# Designing a nanobody against a Methylacidiphilum peroxiredoxin

The target was a thioredoxin-dependent peroxiredoxin from Methylacidiphilum.

Target sequence: MKKNKRIGLEVGSPIPDVWAFDPEGNPMSVRELCSKGLVLLYFFPKANTPGCTIQACNLRDHLADLQKANVQVIGISRDKPSVQKKFIQNNRLNFMLLCDPSGEVCKEFAIPRFFGMPKRLSFLIKDGKVLWRDCHPNIWNTAAEVLEAIKASNFWPKD

Starting nanobody sequence: QWQLVESGGGLVQAGGSLRLSCTASGRSISEAYMGWYRQTAGNEREWVAYITKSGSTLYADSVKGRFTISRDNAKNTVYLQMNSLKPEDTAVYYCAAQYLYGGGRGEIGYTISWGQGTPVTVSS

In silico complex, binder last:
């Protein structure tokens, strides 16, 4: 039962000043990555598992539609950089994945952890503030759900 | 063409201090993440300190409390103040400039540009 839970940063929250790592192990500021434009930041439990692979491939296959809406896609999990790098290579992923091995990004985004792994949770961020969040993203349809959220929020880009 | 040039390296006794400088020419660092990396023989280059365009910093655990990264965008220069140096800090130190880019279509990427490196030797 999830009554009265505040799972994840609330709509309107500024992005915390927290650091992750890219698949090469280079530091990446999450606040600065999310500071301009429209960013989908989605948390997933573990690279190279069936559910996380389905979701990543859905986003990969629909990236052109997301790009038409000016959405930048960033995935994040607690996997080490080397594991995340293999996940990208194995699935020919075409968007940024970040690594949070210490769990500090998950902590600052208030992401519940289940057996040490972050809950699957998505944020749509506009200019450094949470615009929308999804605590139960559909792994088969994450891209479509995000596009529908954009339409509903009047942030659909004009030609 | 644009480049990064490090200076300030050299030989120093354990417990001593050095200040590394990295000056960019041909491109402004104001929109870059600036970082310092170091490399020892037989190992991959490792990040040591990073500073964002807004001044947020990150340090490797091995140097926290001893090293300070700073930037002076007007001089197009980033610094690494290295205090309480230890023999294990011996390495070639590289300046890195990381520029984030995004297309108008939501694509995110970045480039990293490197200096030539400046050797630091810490003797006991």
């Amino acid at each position: 039962m999830k009554k009265n839970k505040r799972i994840g940063l609330e709509v309107g929250s500024p992005i915390p000043d927290v650091w992750a790592f890219d698949p090469e192990g280079n530091p990446m500021s999450v606040r600065e990555l999310c500071s301009k434009g429209l960013v989908l930041l989605y948390f997933f439990p573990k690279a190279n598992t069936p559910g996380c692979t389905i979701q990543a491939c859905n986003l990969r296959d629909h990236l052109a539609d997301l790009q038409k809406a000016n959405v930048q896609v960033i995935g994040i999990s607690r996997d080490k950089p080397s594991v995340q790098k293999k996940f990208i290579q194995n699935n020919r992923l075409n968007f940024m994945l970040l690594c949070d091995p210490s769990g500090e990004v998950c902590k600052e985004f208030a992401i519940p952890r289940f057996f040490g792994m972050p809950k699957r949770l998505s944020f749509l961020i506009k200019d450094g503030k949470v615009l929308w969040r999804d605590c139960h993203p559909n792994i088969w349809n994450t891209a479509a759900e995000v596009l529908e959220a954009i339409k509903a929020s009047n942030f659909w880009p004009k030609d | 063409q644009w480049q990064l040039v490090e200076s300030g390296g050299g030989l120093v006794q354990a417990g001593g201090s050095l200040r590394l400088s990295c000056t960019a020419s041909g491109r402004s660092i104001s929109e870059a993440y600036m970082g310092w990396y170091r490399q020892t023989a037989g190992n991959e280059r490792e990040w040591v300190a990073y500073i964002t365009k807004s001044g947020s910093t990150l340090y490797a655990d091995s140097v926290k409390g001893r090293f300070t990264i700073s930037r002076d965008n007007a001089k197009n220069t980033v610094y690494l103040q290295m205090n309480s140096l230890k023999p294990e800090d011996t390495a070639v130190y590289y300046c890195a400039a990381q520029y984030l880019y995004g297309g108008g279509r939501g694509e995110i990427g970045y480039t990293i540009s490197w200096g030539q490196g400046t050797p630091v030797t810490v003797s006991s």

All structures and binding effects here were computed rather than measured, and may be mistaken.

## 1. T52->Q and G104->I

The first design changed the nanobody's T52 in CDR2, which lay against target W19 and E32 and hydrogen-bonded to the latter, and G104 in CDR3, which grazed target Q67 and N70. Predicted binding was far weaker than for the starting baseline. No reliable binding mode emerged. Either larger side chain may have crowded the interface.

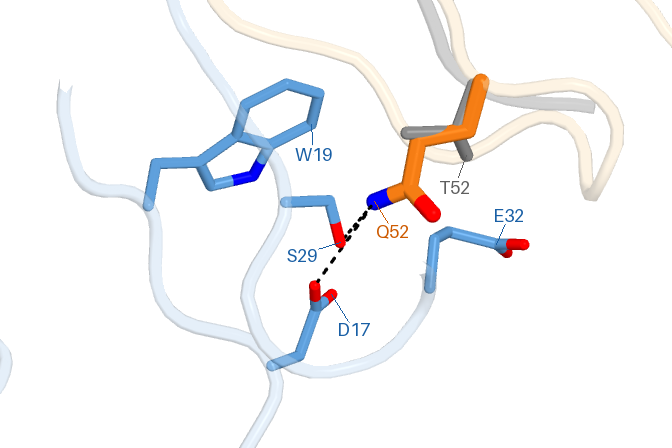
T52->Q, with the old side chain in gray, the new one in orange, and target D17, W19, S29 and E32 in blue. Dashes in these pictures mark polar contacts in a single prediction; the text follows the consensus of the predictions, so the two can differ.

## 2. Y110->S and I112->S

In CDR3, Y110 rested against target D22 and M28 and hydrogen-bonded to D22, while I112 brushed target N26. Replacing both with serine was computed to be highly unfavorable. The nanobody could not be placed with confidence, plausibly for lack of the tyrosine's contacts, although neither substitution was tested alone.

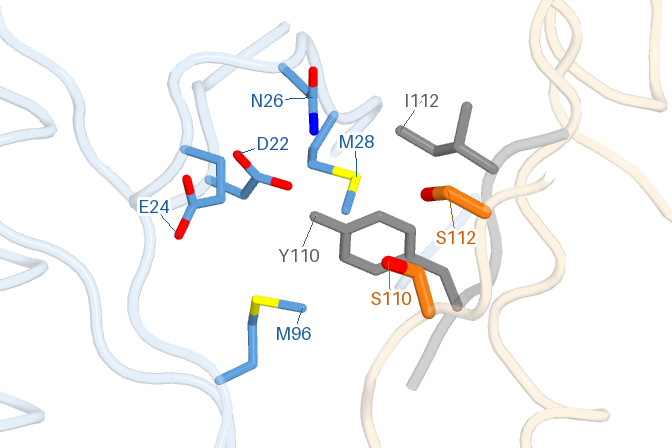
Y110->S and I112->S with target D22, E24, N26, M28 and M96.

## 3. Y50->I

Y50 in CDR2 sat against target W19 and P27. Isoleucine here was expected to reduce affinity. It kept both partners, while binder L100 gained contact with target M28 and binder Y110 with target M96, so the contacts did not explain the loss.

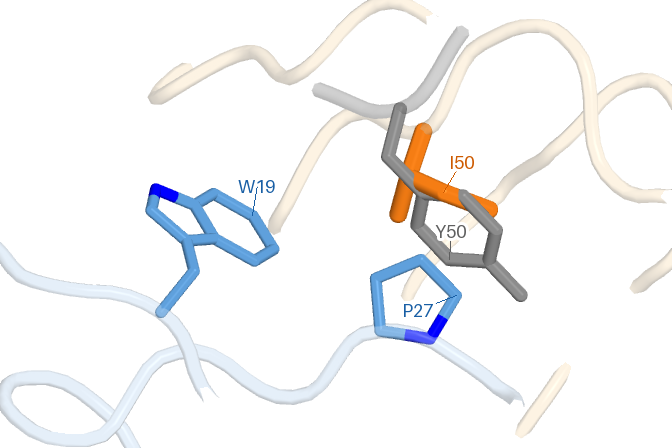
Y50->I beside target W19 and P27.

## 4. L58->W

L58 in CDR2 covered a hydrophobic patch formed by target W19, F21 and P27. With tryptophan, predicted binding was greatly reduced. No dependable complex emerged, suggesting that the double ring was too bulky for the space leucine filled.

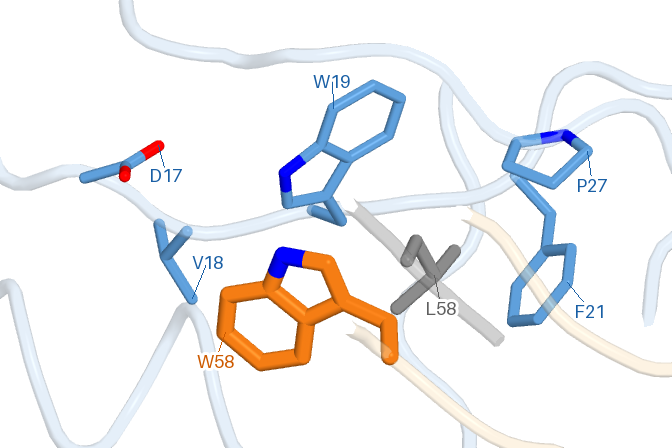
L58->W near target W19, F21 and P27.

## 5. I108->S

I108 in CDR3 nestled among target Q72, I74 and M96. The change to serine was predicted to be severely damaging. The binding mode became uncertain, probably because a small polar side chain could not cover this largely nonpolar surface.

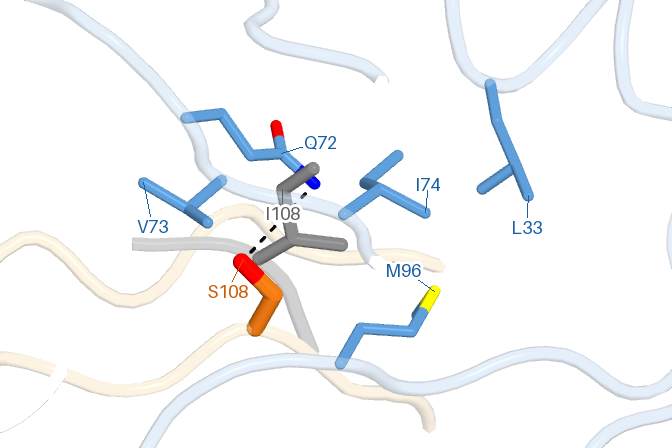
I108->S with target L33, Q72, I74 and M96.

## 6. E107->P

E107 in CDR3 made only glancing contact with target Q67 and Q72. Proline was expected to enhance affinity, and this design became the baseline. P107 touched the same residues just as lightly, so the benefit may have come from stiffening the loop beside binder I108.

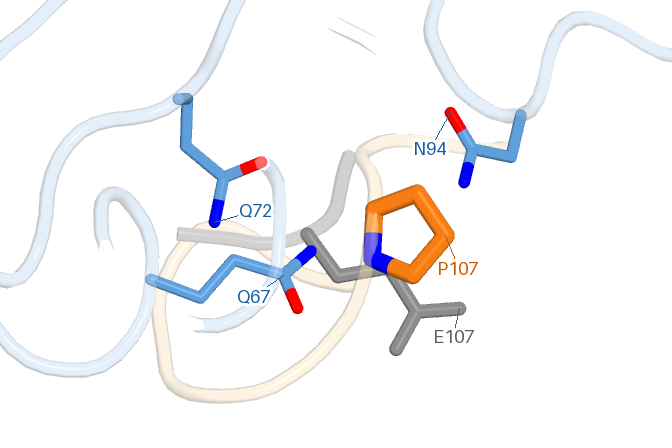
E107->P near target Q67, Q72 and N94.

## 7. L58->P and R105->D

This design altered L58, the CDR2 partner of target W19, F21 and P27, along with R105 in CDR3, which skimmed target Q67. Together they made predicted binding much weaker.

P58 retained only target W19, and D105 grazed target N70. Binder Y33 gained contact with W19, but binder T52 and S54 lost interactions with target E32, and the G104 backbone lost its hydrogen bond to target Q72. Proline may have distorted CDR2, though the charge reversal could also have contributed.

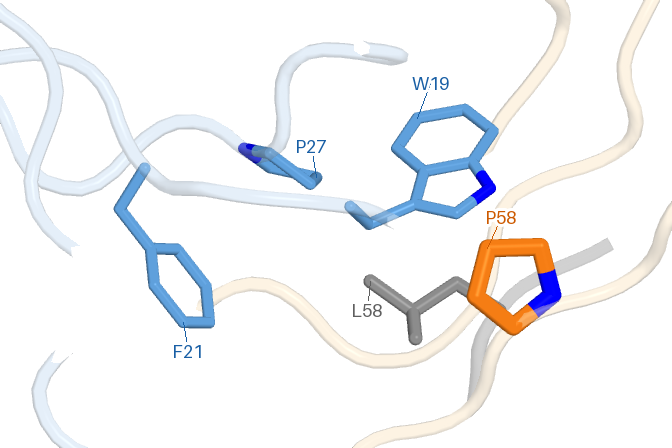
L58->P against target W19, F21 and P27.

## 8. S56->Y

S56 in CDR2 formed hydrogen bonds with target D17 and W19. Tyrosine was computed to be strongly unfavorable and left the nanobody's placement unresolved. Its hydroxyl, much farther from the backbone, probably could not reproduce serine's close-range bonds.

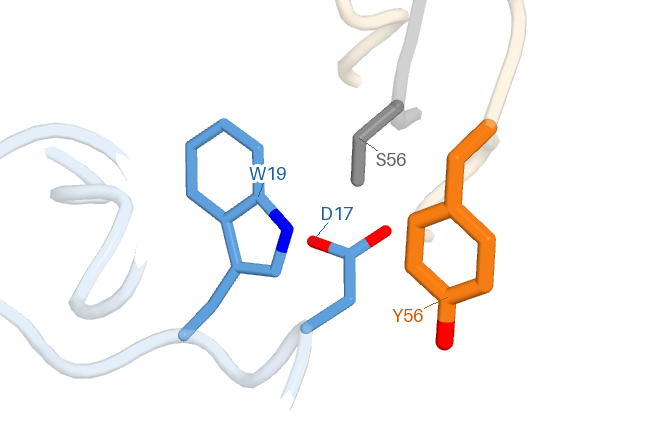
S56->Y beside target D17 and W19.

## 9. R105->K

Binder R105, lightly touching target Q67, became lysine. Predicted binding was essentially unchanged, and the baseline kept arginine. K105 brushed target Q72 instead, consistent with a peripheral position where either positive side chain would serve.

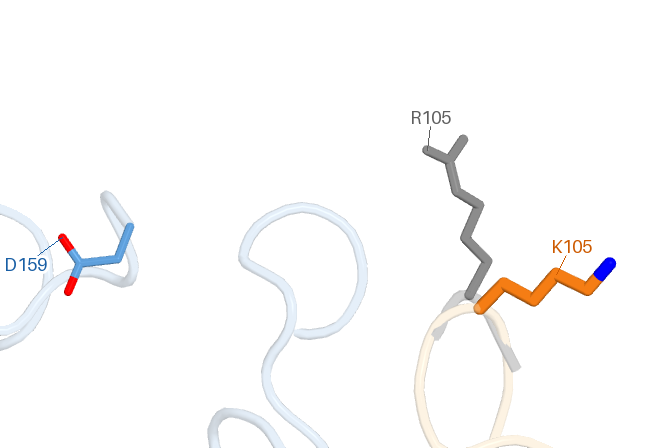
R105->K with target D159.

## 10. Y50->M

Methionine replaced binder Y50 against target W19 and P27. Predicted binding was weaker. M50 reached both residues, but binder L58 lost contact with target F21, hinting that the neighboring packing had shifted.

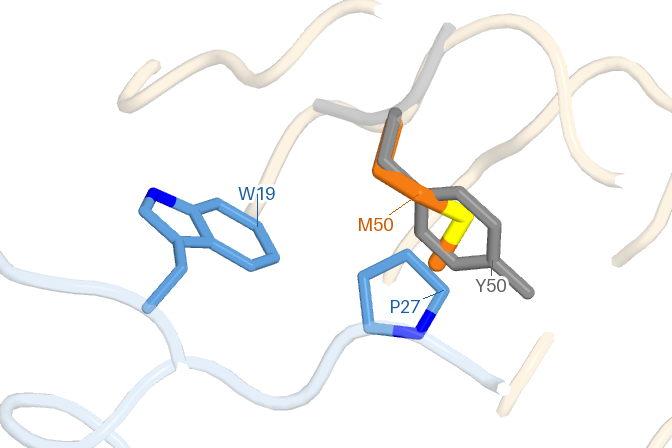
Y50->M next to target W19 and P27.

## 11. I112->W

Binder I112 only just reached target N26. Enlarging it to tryptophan was expected to reduce affinity sharply. W112 pressed more fully against N26, but binder Y110 lost a hydrogen bond to that residue, and binder L58 lost target F21. The added bulk apparently made its contact at the expense of more useful ones.

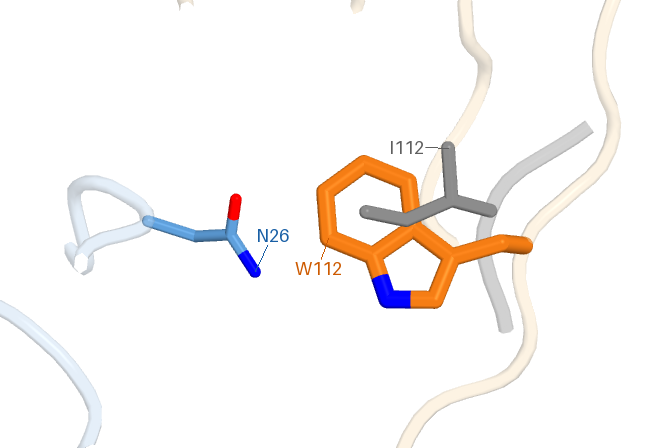
I112->W beside target N26.

## 12. Y50->F and Y110->F

Two binder tyrosines lost their hydroxyls. Y50 lay against target W19 and P27, while Y110 contacted target D22 and M28 and hydrogen-bonded to D22 and N26. The pair was predicted to be very damaging.

Both rings kept their packing partners, but F110 made neither hydrogen bond, and binder L58 lost target F21. The missing bonds were a likely cause, although an effect of F50 could not be excluded.

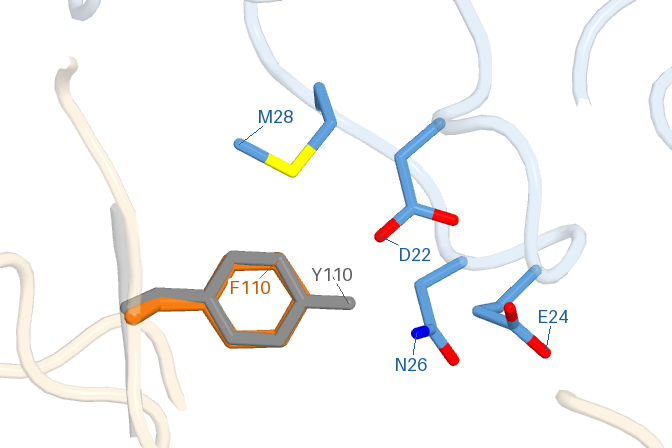
Y110->F with target D22, E24, N26 and M28.

## 13. T57->W

T57 in CDR2 had marginal contact with target W19. Tryptophan was predicted to be tolerated, with no clear gain, and was not carried forward. W57 hydrogen-bonded to target W19 through its backbone, so the large side chain probably contributed little.

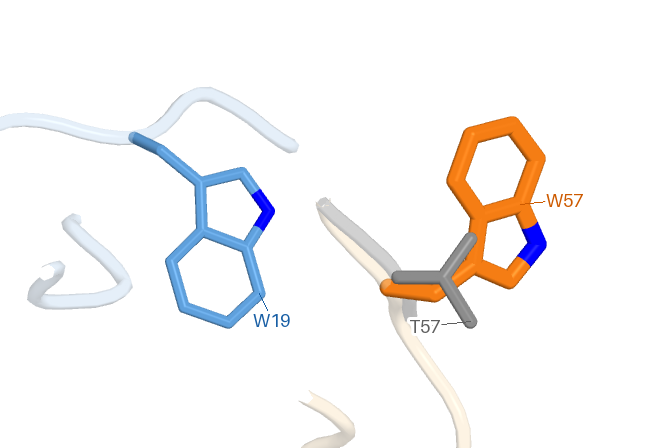
T57->W near target W19.

## 14. L100->Q

L100 in CDR3 leaned on target L33. Glutamine left predicted binding about the same, and the baseline retained leucine. Q100 scarcely reached L33, suggesting that this hydrophobic contact was dispensable.

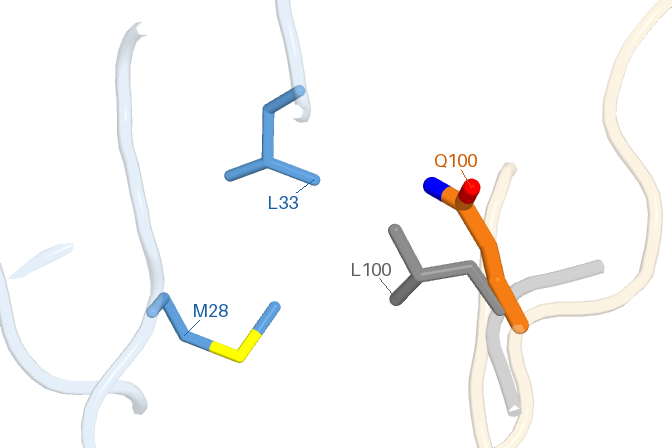
L100->Q with target M28 and L33.

## 15. Y50->V

Binder Y50, the neighbor of target W19 and P27, was shortened to valine. Predicted binding was roughly unchanged, and tyrosine stayed. V50 kept both contacts, so an aromatic ring did not appear essential. The contacts did not reveal why valine fared better than both isoleucine and methionine.

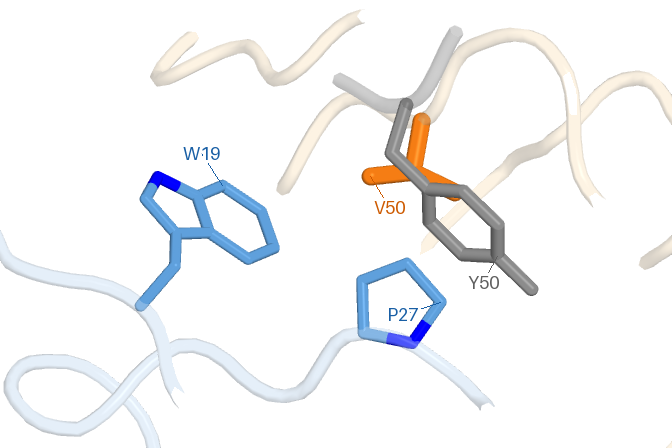
Y50->V against target W19 and P27.

## 16. T52->S

In the baseline, binder T52 touched target W19 and E32 but no longer hydrogen-bonded to E32. Serine was predicted to be advantageous and joined P107 in a new baseline. S52 stayed against W19 and restored that bond, while binder Y33 gained contact with target M28. Removing threonine's methyl group may have let the hydroxyl approach the carboxylate more easily.

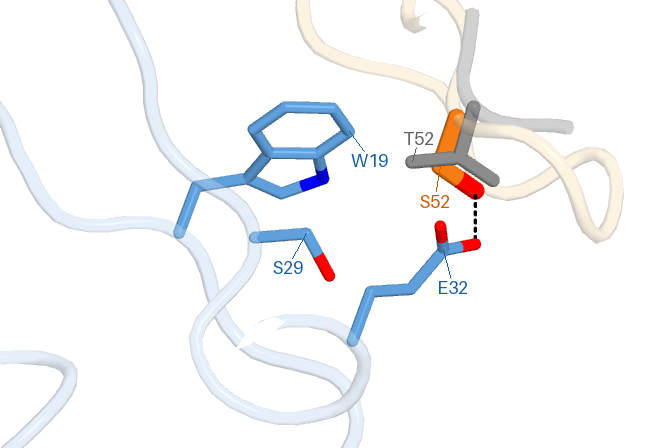
T52->S with target W19, S29 and E32.

## 17. Y33->I and G104->P

Y33 in CDR1 lay against target M28, S29 and E32 and hydrogen-bonded to the S29 backbone, while G104 in CDR3 had no consistent target partner. With both substitutions, predicted binding improved, and both were kept.

I33 contacted target W19 and E32, and P104 grazed target Q67 and N70. New hydrogen bonds linked binder Q98 to the target P27 backbone and the binder G103 backbone to target Q72, and binder I108 reached target L33. Isoleucine may have suited the W19 ring, and proline may have organized CDR3, but their effects could not be separated.

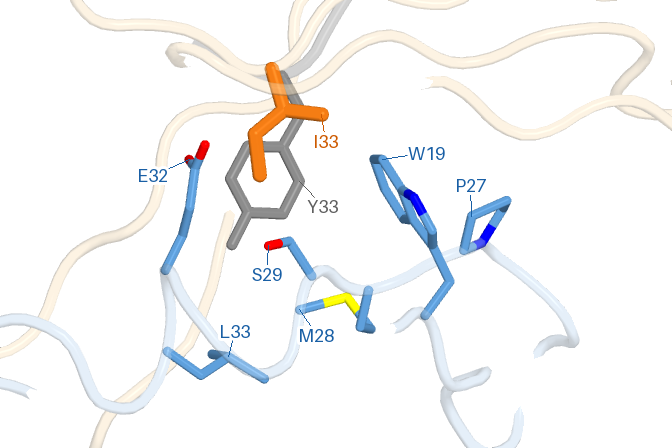
Y33->I among target W19, M28, S29 and E32.

## What this target wants from a binder

The best design carried Y33->I, T52->S, G104->P and E107->P. Its interface was confidently modelled, and its predicted binding was far stronger than that of the starting nanobody.

Final sequence: QWQLVESGGGLVQAGGSLRLSCTASGRSISEAIMGWYRQTAGNEREWVAYISKSGSTLYADSVKGRFTISRDNAKNTVYLQMNSLKPEDTAVYYCAAQYLYGGPRGPIGYTISWGQGTPVTVSS

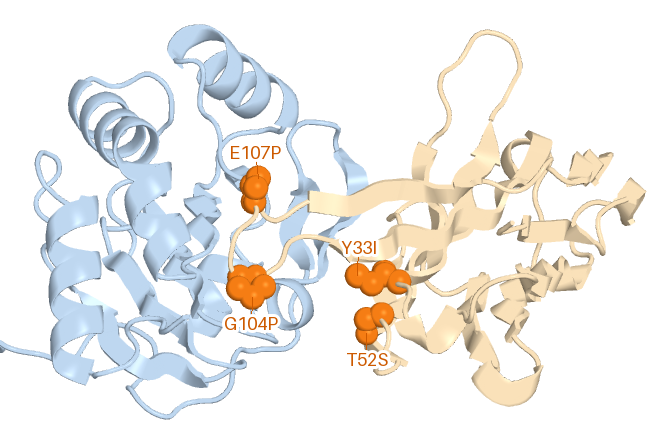
The final complex, with the target in pale blue, the nanobody in pale orange and the substituted side chains as orange spheres.

The predictions favored hydrophobic coverage of two target surfaces. Binder I33, W47, Y50 and L58 covered the patch of W19, F21 and P27, with leucine the best residue tried at 58 and tyrosine or valine acceptable at 50. Binder I108 supplied a branched nonpolar side chain for target L33, I74 and M96.

Around these patches, the predictions favored well-placed hydroxyls: small serines at binder positions 52 and 56, and tyrosine at 110 to bond with target D22 and N26. The best CDR3 also had prolines at 104 and 107, in a stretch whose backbone hydrogen-bonded to target Q72.

Binder positions 57, 100 and 105 each tolerated a substitution. The predictions argued against bulky aromatics at 56, 58 and 112 and against serine at 108. Less directly, through paired substitutions, they also argued against enlarging residue 52, placing proline at 58 or removing the hydroxyl of Y110.